# A helical minibinder against a MarR-family regulator

The starting design was an 86-residue minibinder that laid two helices against a MarR-family transcriptional regulator from Bacillota. All structures and outcomes here were computed, not measured: each mutation was judged by how a model rated the predicted interface.

Target sequence: MEDKIRDYAEEIKSLFRSLLKNFRCQMLEQISDYGFTVPQLMLMQELYNYPEITLKELSERMGLAKSTVSGIVDRLEQQGAVTRLRDTGDRRTVKISLTSRMLEIKESMNMIKHNYLAGLLEGVDRAEIEKIIYGLKRLNSLMESKSKRLNNIDIEPK

Starting binder sequence: DDDDEKKEKFMFIILMMKYDLYKLTLKAEASFDELDKVLNDDDDDDDDEKEAKADAAAMEALRNLREVILQALLLQKVEKEAEEEQ

The binder's first helix made most of the contact. Its F12, L15, M16 and Y19 lay against a hydrophobic target surface that included F36, L41, M42, I105 and M109. Farther along, binder E29, D33 and D36 formed salt bridges with the target's basic K13, R17 and R24. The second helix added a row of aliphatic residues, from L62 to L75.

Each variant was built on the best design so far, the baseline, and compared with it.

## 1. L62S

L62S ranked better and became the baseline. The leucine, on the second helix, had rested against target F16, L139 and M143, whereas the serine only grazed L136. Elsewhere, binder M16 gained contact with target K106, and binder E29 lost a hydrogen bond to the backbone of target K21. Giving up hydrophobic contact is usually costly, so these changes did not explain the gain.

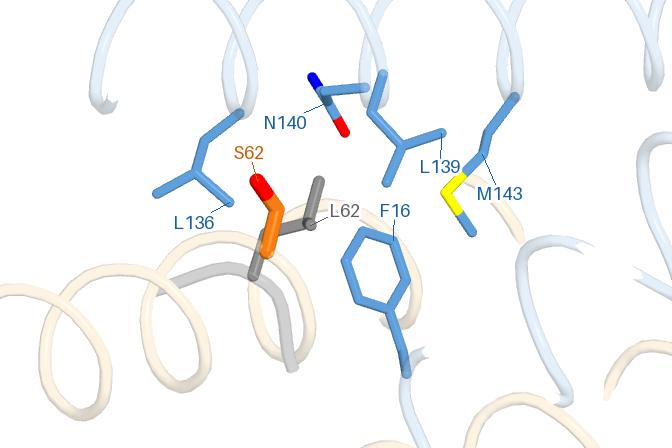
L62S near target F16, L139, N140 and M143, with the old side chain gray, the new one orange and target residues blue. Only one of the repeated predictions is pictured each time, with dashes for its possible hydrogen bonds; only those that persist from model to model count as bonds in the text.

## 2. L39E

L39E was predicted to weaken binding and was dropped. On the first helix, a leucine that just brushed target K13 became a glutamate that formed a salt bridge with it. Binder Y19 also reached target I31, while binder M16 lost target K106. The new charge pair may have been worth little, since binder D36 already engaged that lysine, but the contacts gave no clear cause for a loss.

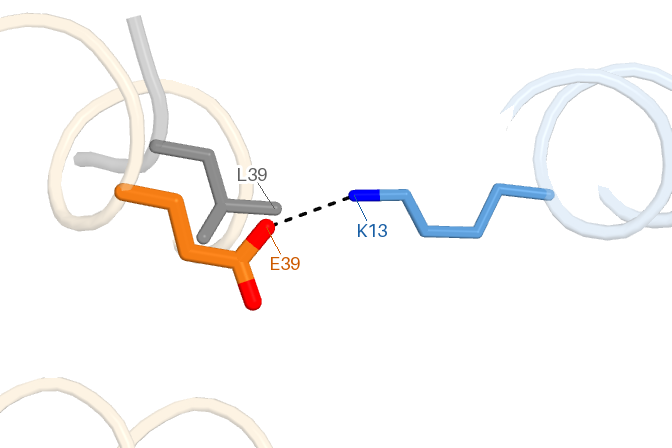
L39E beside target K13.

## 3. F12W

F12W was expected to be a stronger binder and was carried forward. The phenylalanine had sat among target F36, M102 and I105. Tryptophan kept those neighbors and extended to M44, Q79 and A81, suggesting that the larger indole filled space the phenyl ring had left empty. On the second helix, binder L73 also picked up target I129.

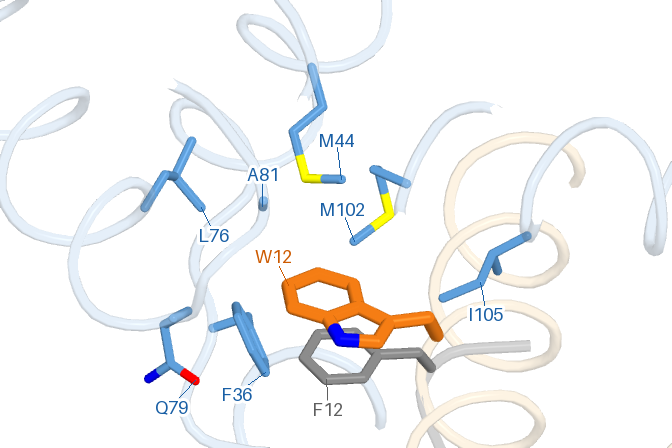
F12W among target F36, M44, Q79, A81, M102 and I105.

## 4. T25V

T25V ranked about the same, so the baseline stood. Valine has threonine's shape, with a methyl in place of the hydroxyl. It retained target F23 and R24 and added L20, but binder L26 lost its contact with R24, so the trade may simply have been even.

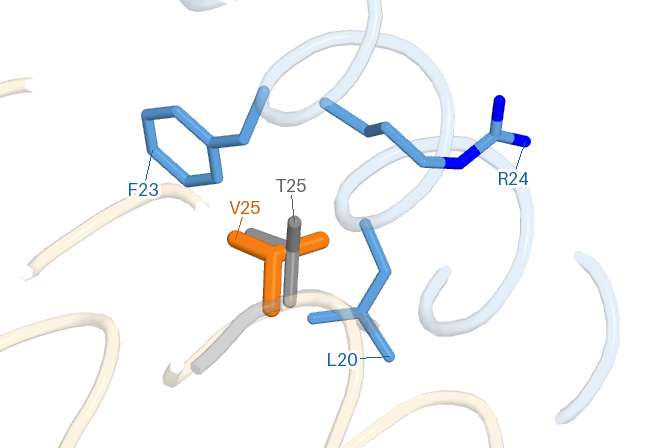
T25V with target L20, F23 and R24.

## 5. M16R

M16R was expected to hurt and was not kept. The methionine had nestled against target I105, K106 and M109. Arginine held on to M109 but otherwise turned to Y48 and a hydrogen bond with Q45. Binder M17 lost target M109, while binder E8 made more contact with target R101. The polar bond probably could not repay the loss of a nonpolar side chain from this largely hydrophobic patch.

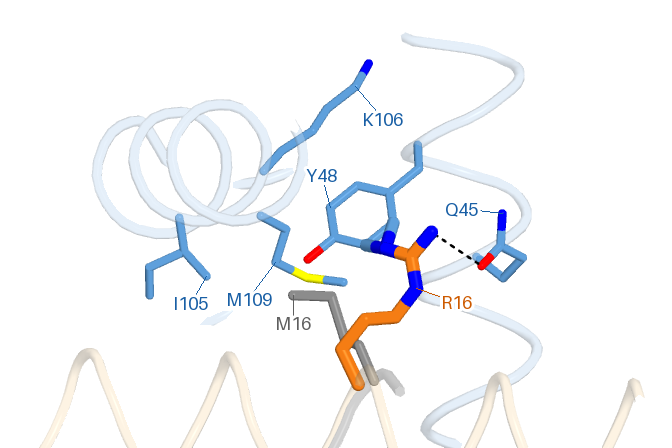
M16R with target Q45, Y48, I105, K106 and M109.

## 6. D36W, R66I and L74F

Together, D36W, R66I and L74F ranked worse and were discarded. Tryptophan at 36 lay against target K13 but gave up the aspartate's salt bridges to K13 and R17. Isoleucine at 66 made firmer contact with target L136, and phenylalanine at 74 added target I112 to K113 and Y116. Binder F32 and L65 lost target R17 and L20, respectively, and binder M16 shifted from target I105 to M102. The lost salt bridges were a plausible cause, though no mutation was tested alone.

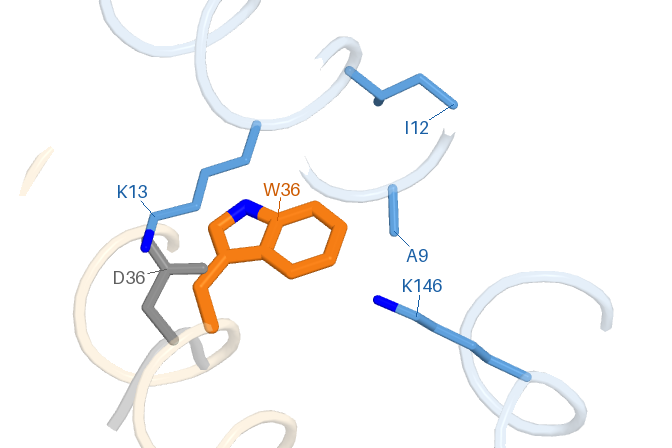
D36W near target A9, I12, K13 and K146, with the old binder laid onto the new pose.

## 7. D48E

D48E left predicted binding essentially unchanged and was not adopted. Neither acid made steady contact with the target from this second-helix position, so the extra methylene presumably had nothing to act on.

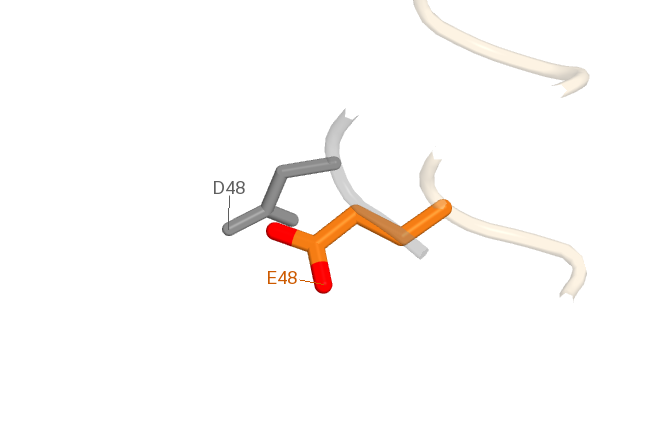
D48E, with no target residue close enough to draw.

## 8. L21I, E51Q and L75R

The combination of L21I, E51Q and L75R was expected to be a weaker binder, and the baseline stayed. Binder L21 and L75 had both touched target M27. Isoleucine preserved that contact, but arginine hardly reached it, and glutamine at 51 lost the glutamate's contact with target L150. Binder M16 again moved from target I105 to M102, and binder E81 gained a hydrogen bond to target Y116. A charge beside the nonpolar M27 may have been unfavorable, but the effects could not be separated.

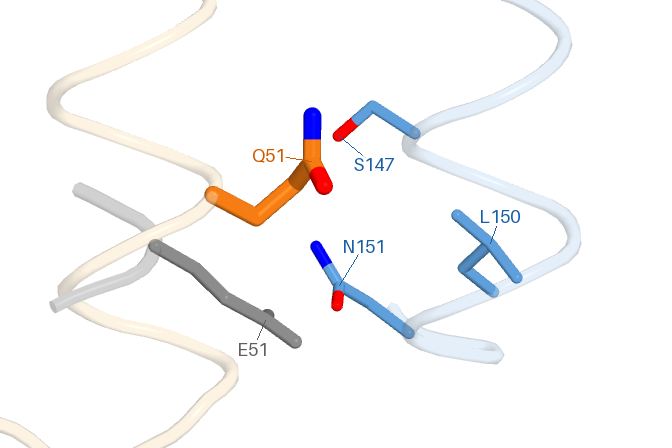
E51Q near target S147, L150 and N151.

## 9. S62L

The reversion S62L made no appreciable difference to the ranking, and serine remained. In this baseline the serine formed a hydrogen bond with target N140. Leucine exchanged that for contact with target F16, while binder L73 lost target I129. The earlier advantage of serine thus seemed to depend on the rest of the design.

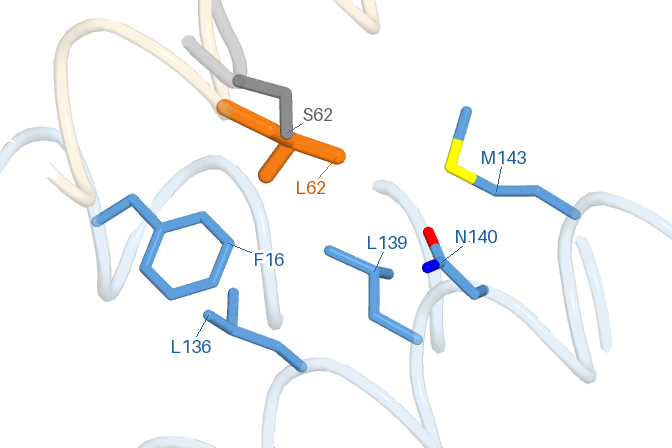
S62L with target F16, L136, L139, N140 and M143.

## 10. L21V

L21V was expected neither to help nor to hurt and was set aside. The shorter valine still reached target M27, which apparently did not require leucine's length. Binder M17 and Q71 gained contacts with target K113, and binder L70 with target L117, while binder L73 lost target I129.

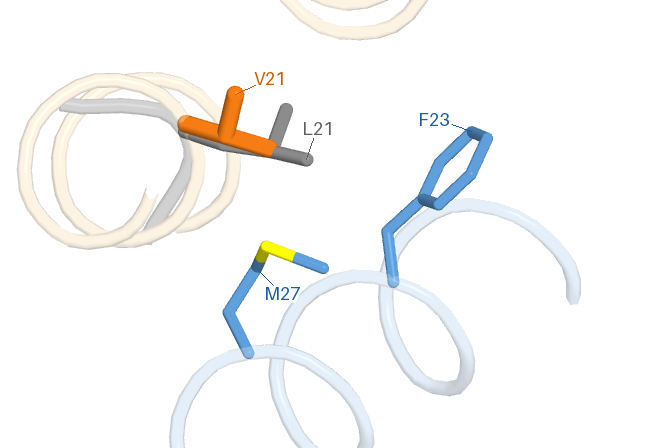
L21V beside target F23 and M27.

## 11. F32L

F32L ranked level with the baseline and was not retained. The phenylalanine had spanned target K13, F16, R17 and L20. Leucine kept only R17, including a backbone hydrogen bond, and binder E29 lost some contact with target R24. That so much could go without penalty suggested the ring mattered less than its many neighbors implied.

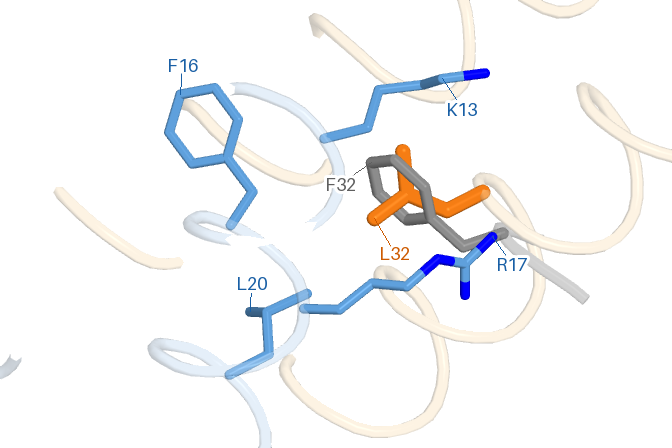
F32L with target K13, F16, R17 and L20.

## 12. A52M, L70M and Q76K

With A52M, L70M and Q76K, predicted binding was about the same, and the baseline held. Positions 52 and 76 had no steady target contact before or after. Leucine at 70 had skimmed target Y116, and methionine also skimmed L117 and L120, while binder L73 lost target I129. These changes were probably too peripheral to matter.

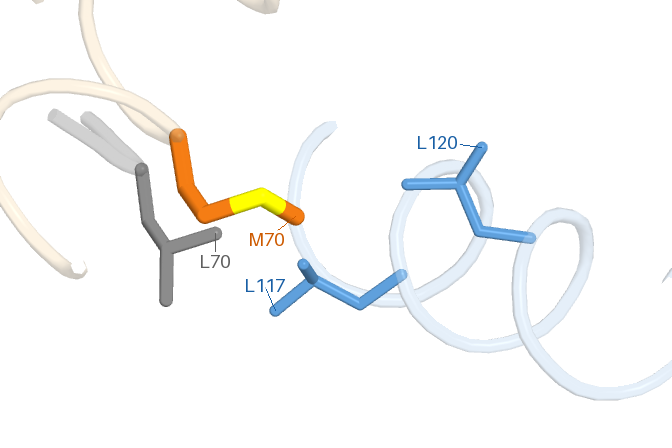
L70M near target L117 and L120.

## 13. Y22L, T25V and E83A

Y22L, T25V and E83A were together predicted to strengthen binding and became the baseline. Leucine at 22 kept the tyrosine's contacts with target R24 and L28 and traded V38 for M27. Valine at 25 again added target L20, and position 83 stayed clear of the target. T25V alone had been neutral, so a better aliphatic fit at 22, perhaps in concert with the valine, was a reasonable but untested explanation.

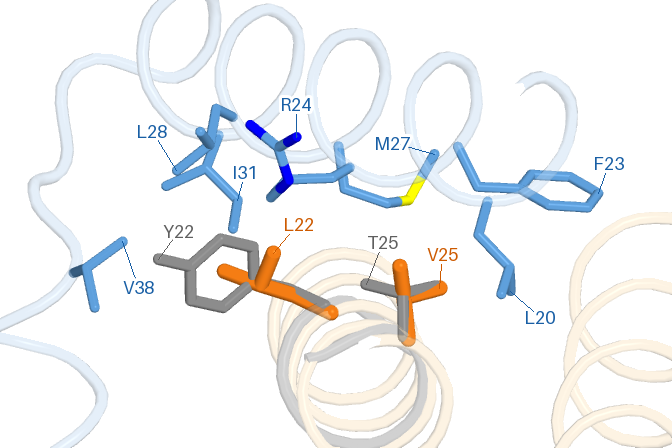
Y22L and T25V with target L20, F23, R24, M27, L28 and V38.

## 14. L39E

Tried on the new baseline, L39E ranked about the same and was left out. Glutamate again replaced a glancing contact with a salt bridge to target K13. In neither background did that bridge bring a predicted benefit, perhaps because it duplicated the role of binder D36.

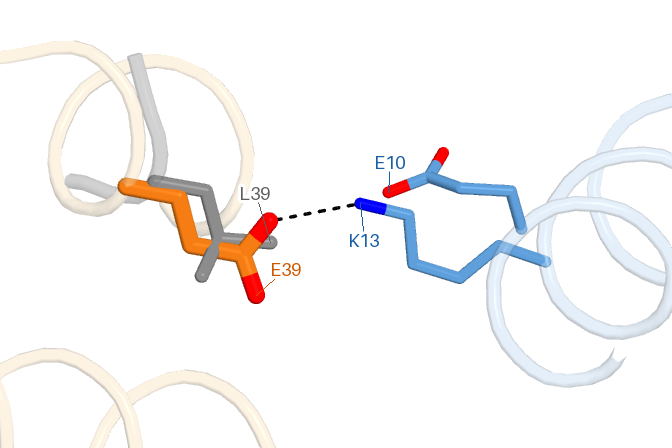
L39E near target E10 and K13, with the old binder laid onto the new pose.

## 15. D48E

D48E again had no real effect on predicted binding and was not kept. As before, neither side chain held a steady contact with the target.

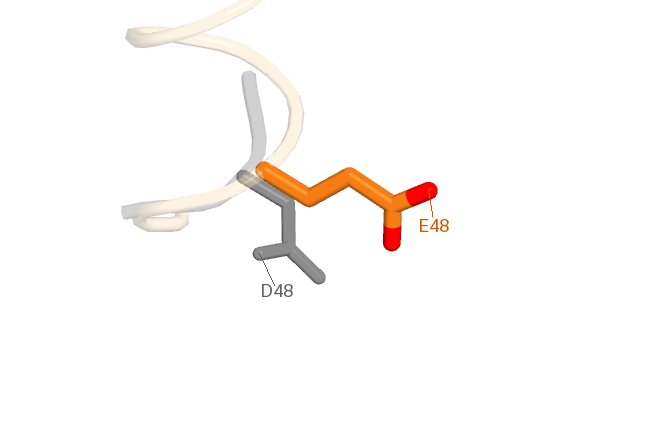
D48E, with no target residue within drawing range.

## The best design and what the target wants

The best design was variant 13, carrying F12W, Y22L, T25V, L62S and E83A. It ranked far better than the start, and its interface was predicted with confidence.

Final binder sequence: DDDDEKKEKFMWIILMMKYDLLKLVLKAEASFDELDKVLNDDDDDDDDEKEAKADAAAMEASRNLREVILQALLLQKVEKEAAEEQ

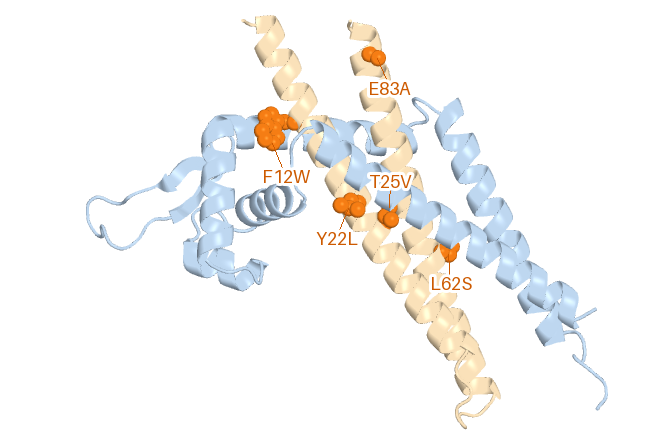
The final complex, with the target pale blue, the binder pale orange and side chains that differ from the start as orange spheres.

The predictions favored a hydrophobic face on the binder's first helix. The clearest preferences were a large aromatic at 12, where tryptophan reached among target F36, M44, A81, M102 and I105, and methionine over arginine at 16, against target I105 and M109. Binder L15 and Y19 covered target L41 and its neighbors, though neither was varied. Aliphatic residues at 22 and 25 suited the stretch from target L20 to L28, on evidence from a combined change. Smaller hydrophobics were tolerated at 21 and 32.

The best design also kept acidic E29, D33 and D36 opposite target K13, R17 and R24, and the second helix's aliphatic L65, V68, I69, L73, L74 and L75. Position 62 accepted serine or leucine once W12 was present, and changes at 48, 52 and 76, away from the target, offered nothing. The predictions argued against arginine at 16 and an extra acid at 39 and, less certainly, against charging position 75 or trading the salt bridges of D36 for bulk.